# Shaping a minibinder against mosquito D7R1

Our target was the short form salivary protein D7R1 of Anopheles gambiae.

Here is its sequence: NTVKKCEKKMPASLKSQLCEIRKYKLLDTPDMDKHMDCVMKALDFVRPDGTGDYHKLIKPLNAIEKDRKHDFNLEKCGGQTQHLPVGKRANAYYKCLVESTSGDAFKKVFDTVELVKAKKLPALSQYSSVVDKLMKKIDDKICN

We began with this 76-residue minibinder: QYVSEAFSSEDLLEVLIEDAIELALARARASGSGGGSSEGLDEDLRRRLIDALRMFAEVEDDPDVRSAVRELLRQL

Predicted complex (target, then binder):
Amino acid sequence: NTVKKCEKKMPASLKSQLCEIRKYKLLDTPDMDKHMDCVMKALDFVRPDGTGDYHKLIKPLNAIEKDRKHDFNLEKCGGQTQHLPVGKRANAYYKCLVESTSGDAFKKVFDTVELVKAKKLPALSQYSSVVDKLMKKIDDKICN
Amino acid sequence: QYVSEAFSSEDLLEVLIEDAIELALARARASGSGGGSSEGLDEDLRRRLIDALRMFAEVEDDPDVRSAVRELLRQL
């Protein structure tokens, strides 16, 4: 039920790629399906059944970029993934958003909410240069 | 580890202060040459440092450290 619990339960196959996954490497494997199901729910970006929650992302994305394509991308990615098996939906939704024209904004929202949920930033914090600096501290520890 | 154990309280405070300084300097450069008065920079930096300390106090788990920072904020 938390980002910390998801990190603790991360499959061993993913821990060897932690640096790359933190930098949004996409994996279409059962281990990644399981990990992203945990993480996307902990961040509140998907519903309990793994379906994308448009209303949780549209405002944060628009706060980073005013782009009508966020609406389109959220609907497309939700629609494409909602018919998948429940355990596969969250990873597929994550992959779809990362690959979309909303991808850069989504990564910023993802990083920010992850830090908030880990209590490294105040509740309701929005993306800022602080987020990038904190992610650099993380990268310095896990990417060598 | 990932986000949950990635950095210490000291690391977080360092980042918040460094960011405040960088933003104040960037604003000063954008407003023009820095060759004259620094009153706008000084006041801007003070506000950003206060905001950084408030953010730190909000997330700091150690109640003694949190209280000390909040007392410092009252003096500013």
């Amino acid at each position: 039920n938390t980002v910390k619990k998801c990190e603790k339960k991360m499959p061993a196959s993913l821990k060897s790629q932690l640096c790359e996954i933190r930098k949004y490497k996409l994996l279409d494997t059962p281990d990644m399906d399981k990990h992203m199901d945990c993480v996307m729910k902990a961040l509140d970006f998907v519903r309990p059944d793994g379906t994308g929650d448009y209303h949780k992302l549209i405002k944060p994305l628009n706060a980073i970029e005013k782009d009508r394509k966020h609406d389109f991308n959220l609907e497309k990615c939700g629609g494409q993934t909602q018919h998948l098996p429940v355990g596969k939906r969250a990873n597929a939704y994550y992959k779809c958003l990362v690959e979309s024209t909303s991808g850069d904004a989504f990564k910023k929202v993802f990083d920010t909410v992850e830090l908030v949920k880990a209590k490294k930033l105040p509740a309701l914090s929005q993306y800022s240069s602080v987020v990038d600096k904190l992610m650099k501290k993380i990268d310095d520890k896990i990417c060598n | 580890q990932y986000v949950s154990e990635a950095f210490s309280s000291e690391d977080l405070l360092e980042v918040l202060i460094e960011d405040a300084i960088e933003l104040a300097l960037a604003r000063a450069r954008a407003s023009g040459s820095g060759g004259g008065s620094s009153e706008g920079l000084d006041e801007d930096l003070r506000r950003r440092l206060i905001d950084a300390l408030r953010m730190f106090a909000e997330v700091e788990d150690d109640p003694d450290v949190r209280s000390a920072v909040r007392e410092l904020l009252r003096q500013l």

The target's site was mostly helical, with hydrophobic L115, L134 and I138, a run of lysines at K133, K137 and K141, and a loop from K119 to P122. No experiments stand behind these structures or binding outcomes; both are predictions. Each variant was built on and compared with the best design so far, the reference.

## The binder's N-terminal loop and the target's loop

We start with F7L/M55A. Binder F7 lay against target L115, K120, L134 and I138, and M55 against P122. The result was a looser predicted binder than the reference. L7 gave up L115 and A55 made no steady contact, so either loss could have mattered.

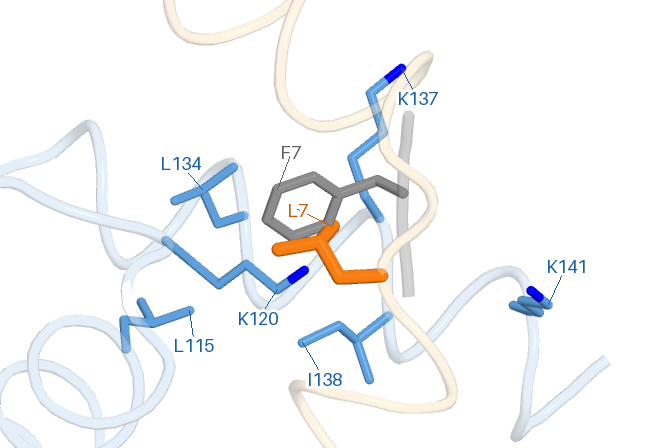
F7L, with the old side chain gray, the new one orange, and target residues including L115, L134 and I138 blue. Each close-up shows one of several predicted models, with close polar atoms joined by dashes; the text goes by what most predictions agree on, which may be fewer bonds.

A6E replaced an alanine that touched target I138 and hydrogen-bonded to K141 through its backbone. The prediction was that this probably made binding less potent. E6 formed salt bridges with target K4 and K120 but left I138, suggesting that the nonpolar contact was worth more.

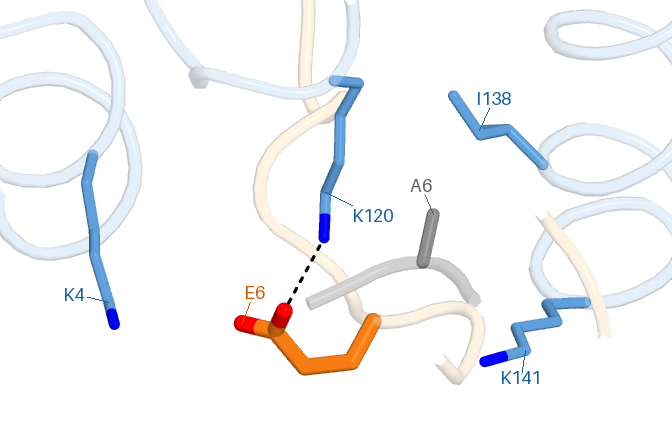
A6E among target K4, K120, I138 and K141.

In Y2D/L23Q/D51A/L72Q, the old Y2 rested on target L18, L23 grazed S129, and the other two had no steady partner. So, variant versus reference: about the same predicted binding, and the reference stayed. The pose shifted, with D2 pairing with target K8 and Q23 bonding to S129, perhaps offsetting binder V3's lost contacts with E7, E114 and L115.

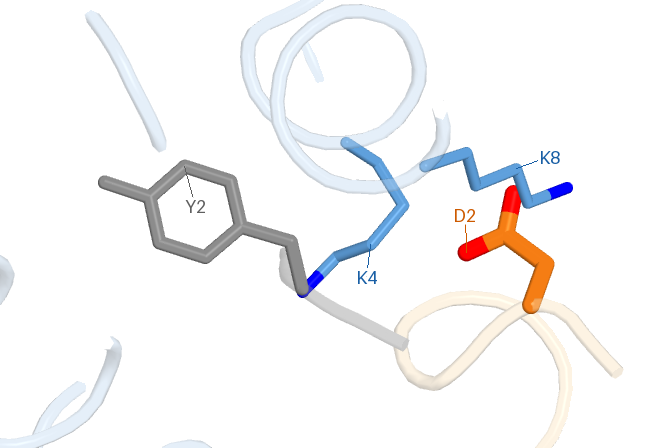
Y2D beside target K4 and K8, with the old binder laid onto the new pose.

Q1L changed a glutamine that only brushed target E7 and L18. Modelling suggested slightly poorer binding. Yet L1 nestled against target I21, M36, V39 and F110, so the contacts did not explain the result.

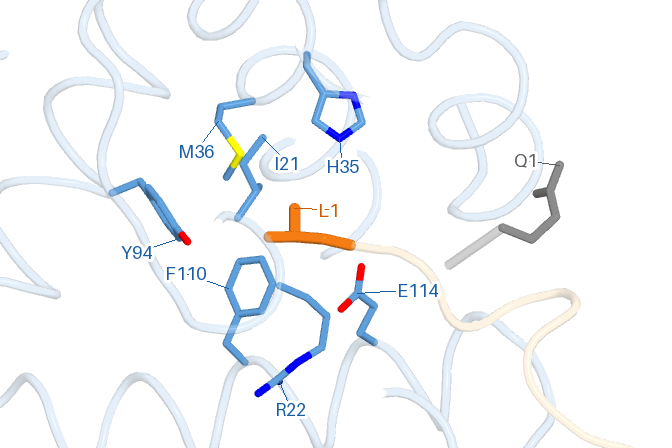
Q1L near target I21, M36, F110 and E114, with the old binder overlaid on the new pose.

Next came A6Y/V59E, where A6 had touched target I138 and K141, and V59 had covered K119, L121 and P122. This gave a far looser predicted binder. Y6 traded I138 for packing on K141 and I142, while E59 lost the target loop. Lost hydrophobic contact at either position may have been responsible.

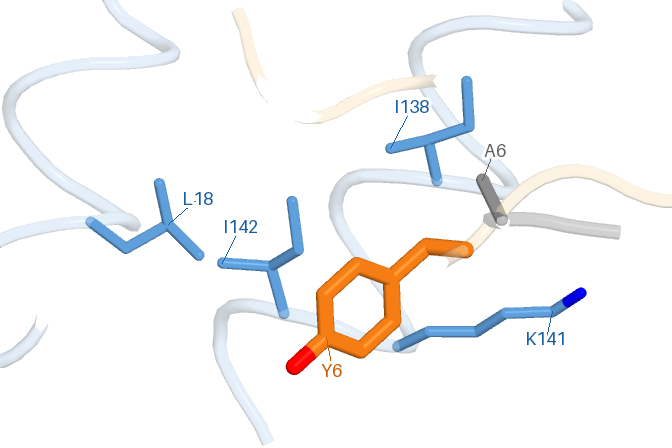
A6Y with target L18, I138, K141 and I142.

## The target helix from S129 to I142

S4Q/E5D/D19E/L23Y spanned two regions. Binder S4 had contacted target K4 and E7, and D19 had engaged S129, V130 and K133; E5 and L23 made little contact. The mutations rendered predicted binding far less potent. No reliable pose emerged, so I cannot assign a cause.

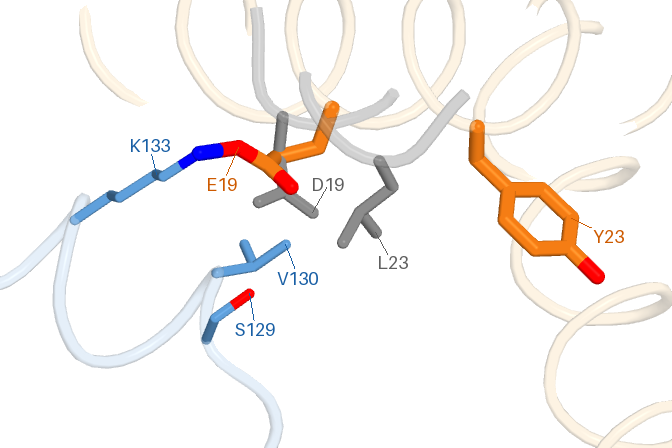
D19E and L23Y with target S129, V130 and K133.

F7L alone revisited the ring lying on target L115, K120, L134 and I138. Against the reference, this variant was predicted to bind tighter, and it became the new reference. L7 left L115 but added K137 and a backbone hydrogen bond to K120, perhaps because a smaller side chain let the binder's loop settle. That also implicated M55A in the earlier pair's setback.

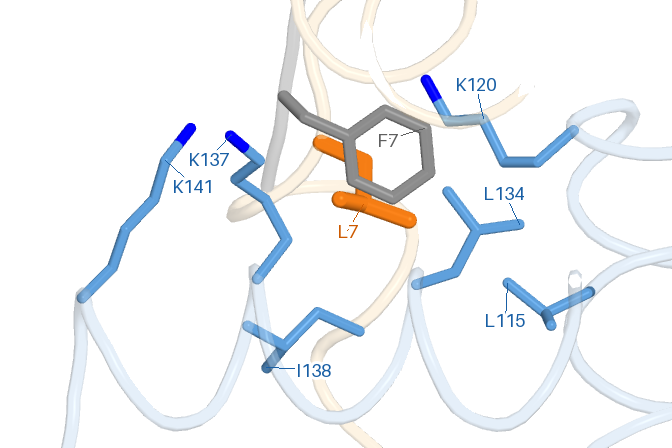
F7L among target L115, K120, L134, K137 and I138.

## Around target E7 and the K119 to P122 loop

Before E5D/A6V/L23M/V59I, binder E5 touched the like-charged target E7, A6 met I138 and K141, L23 skimmed S129, and V59 spanned K119 to P122. The calculation suggested slightly poorer binding. D5 gained a salt bridge to target K4, while V6 and M23 behaved like their predecessors. I59 lost K119 and binder Q1 lost H35 and F110, which possibly outweighed that gain.

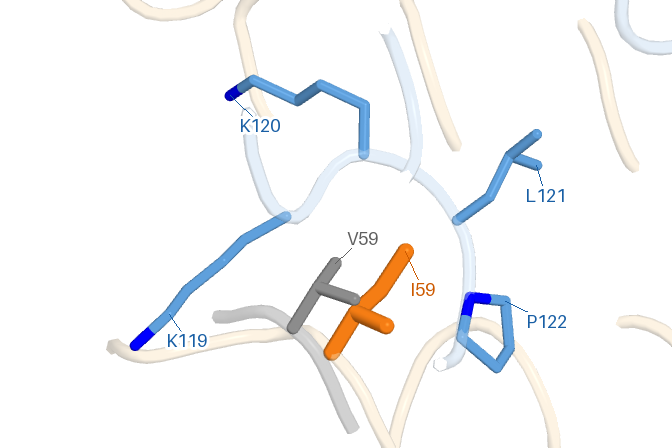
V59I against target K119, K120, L121 and P122.

S4F replaced a serine that leaned on target K4 and, in this reference, bonded to E7 only through its backbone. The resulting binder was predicted to be about as tight, and was not kept. F4 added target N1, A118 and K120, apparently to little benefit.

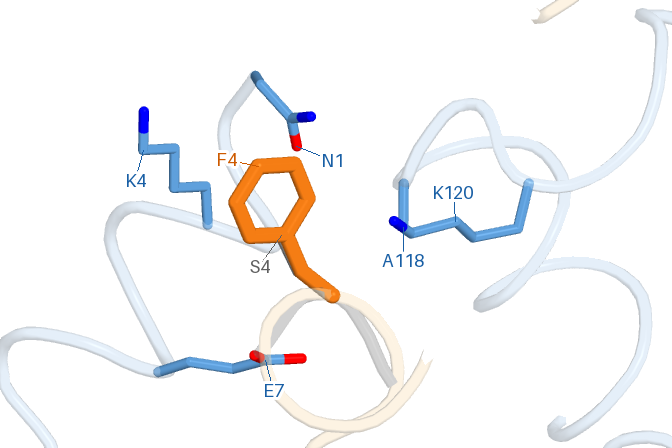
S4F with target N1, K4, E7, A118 and K120.

L7F/V69A restored the ring where leucine touched target K120, L134, K137 and I138, and trimmed a valine with no steady target partner. Predicted potency fell sharply, and the binder could not be placed with confidence. The reversal plausibly contributed, though V69A might also have disturbed the binder's fold.

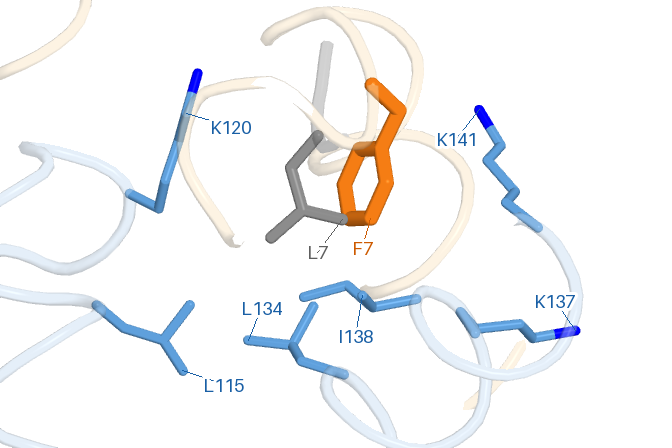
L7F among target L115, K120, L134, K137 and I138.

E58R reversed the charge of a residue resting on target P122. So, variant versus reference: far weaker predicted binding. R58 found no steady partner, and binder A6 and L7 lost their backbone bonds to target K141 and K120. A positive charge may have been unwelcome near this lysine-rich surface.

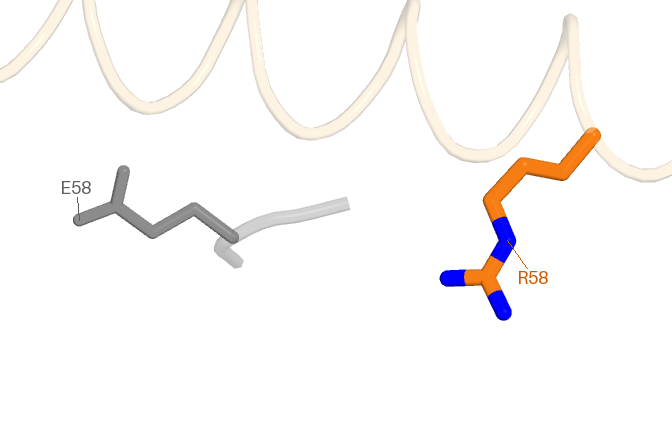
E58R, with the old binder laid onto the new pose and no target residue near enough to draw.

E5Q/D61W altered the glutamate beside target E7 and an aspartate without steady contact. Modelling suggested essentially unchanged binding, so the reference stood. Q5 kept the E7 contacts without the like charge, and W61 engaged nothing, hinting that the repulsion had cost little.

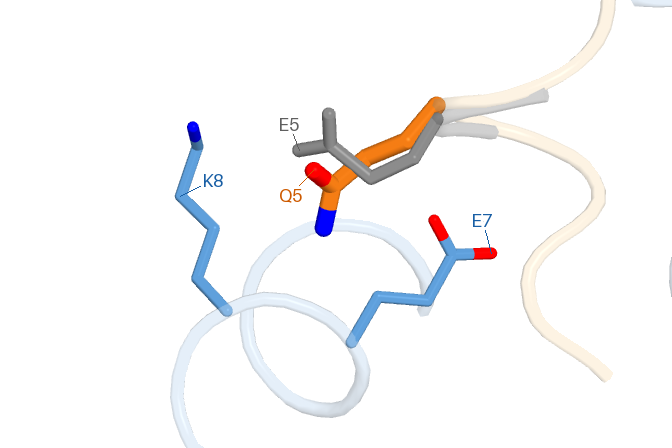
E5Q beside target E7 and K8.

## The binder's helices and their partners

Consider L12D/D19Y/E22K/V59S. Binder L12 had sat on target K120 and L134, D19 and E22 had formed salt bridges with K133, and V59 had covered the target loop. The outcome was a far looser predicted binder, without a dependable pose. Removing both acids and two hydrophobic side chains probably stripped away too much, though no mutation could be singled out.

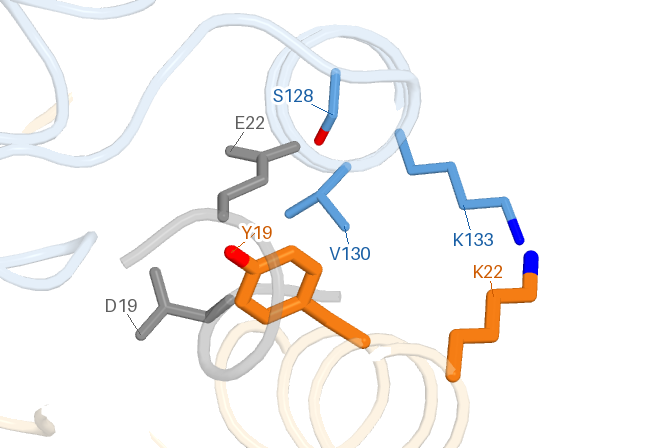
D19Y and E22K near target S128, V130 and K133, with the old binder overlaid on the new pose.

For A6V/D42Q/M55A/L72Q, recall that A6 touched target I138 and K141, and M55 touched P122; D42 and L72 lacked steady partners. These mutations made predicted binding slightly more potent, and all were carried forward. V6 kept alanine's contacts, and this time A55 held P122, perhaps explaining why it was tolerated. The contacts did not account for the gain.

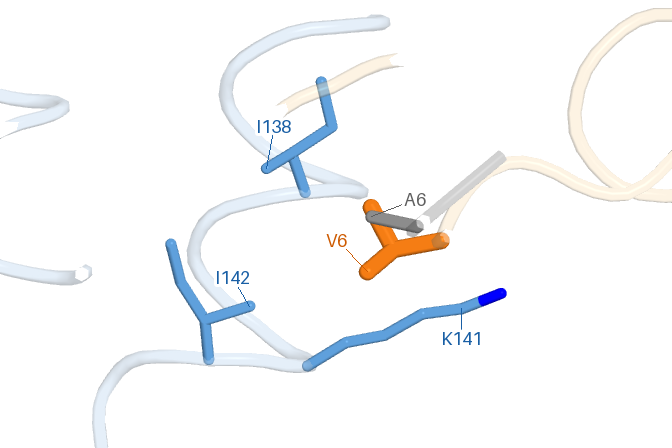
A6V against target I138, K141 and I142.

D11E/L16Y enlarged an acid paired with target K141 and a leucine lying on V130. Versus the reference, the variant was predicted to bind tighter, and it took over. E11 kept the salt bridge while lying along K137 and K141; Y16 kept V130 and hydrogen-bonded to the backbone of target K120. Extra reach at either position may have helped.

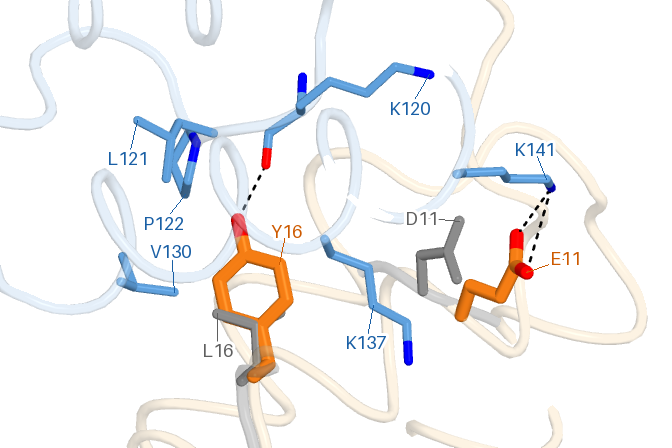
D11E and L16Y with target K120, V130, K137 and K141.

## The edge at target K4 and E7

S4F returned in this new setting, where serine touched target K4, made backbone bonds to E7 and K120, and also bonded to E7 through its hydroxyl. The calculation suggested that binding was probably poorer. F4 reached target A118 but lost the hydroxyl and K120 bonds. Serine had made neither in the earlier comparison, which may explain the difference.

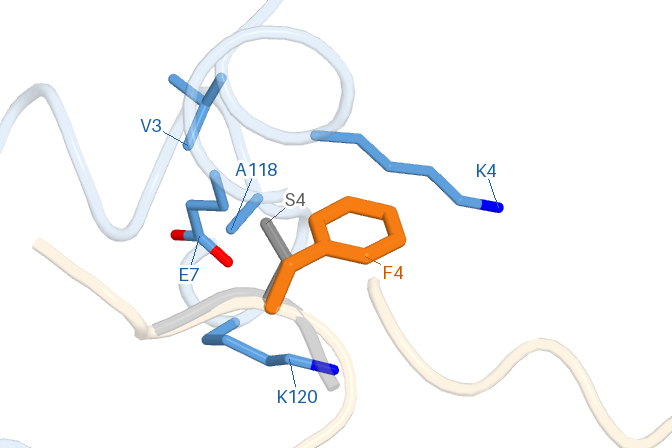
S4F with target V3, K4, E7, A118 and K120.

## The whole interface

The best design carried A6V/F7L/D11E/L16Y/D42Q/M55A/L72Q. It had a confidently modelled interface and was predicted to bind far better than the start.

Here is its sequence: QYVSEVLSSEELLEVYIEDAIELALARARASGSGGGSSEGLQEDLRRRLIDALRAFAEVEDDPDVRSAVREQLRQL

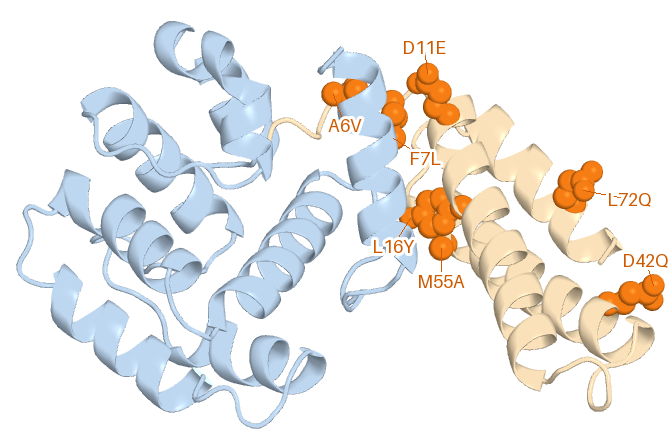
The final complex, with the target pale blue, the binder pale orange, and side chains that differ from the start as orange spheres.

So what did this target want? In the binder's N-terminal loop, the predictions favored modest hydrophobic side chains around target I138: V3, alanine or valine at 6, and leucine at 7, the only improvement isolated by a single mutation. Polar Q1 and S4 did at least as well as their greasier replacements.

Along the binder's first helix, the favored design set acids against target lysines: E11 with K141, E14 with K137, and D19 and E22 with K133. Binder V15 and Y16 supplied packing, with tyrosine adding a hydrogen bond. On the second helix, A55, E58 and hydrophobic V59 gathered around target P122.

The predictions argued against arginine at binder position 58, and probably glutamate at 6. Less directly, because these mutations came in groups, they also discouraged tyrosine at 6, polar residues at 12 or 59, and replacing the acids that faced target K133.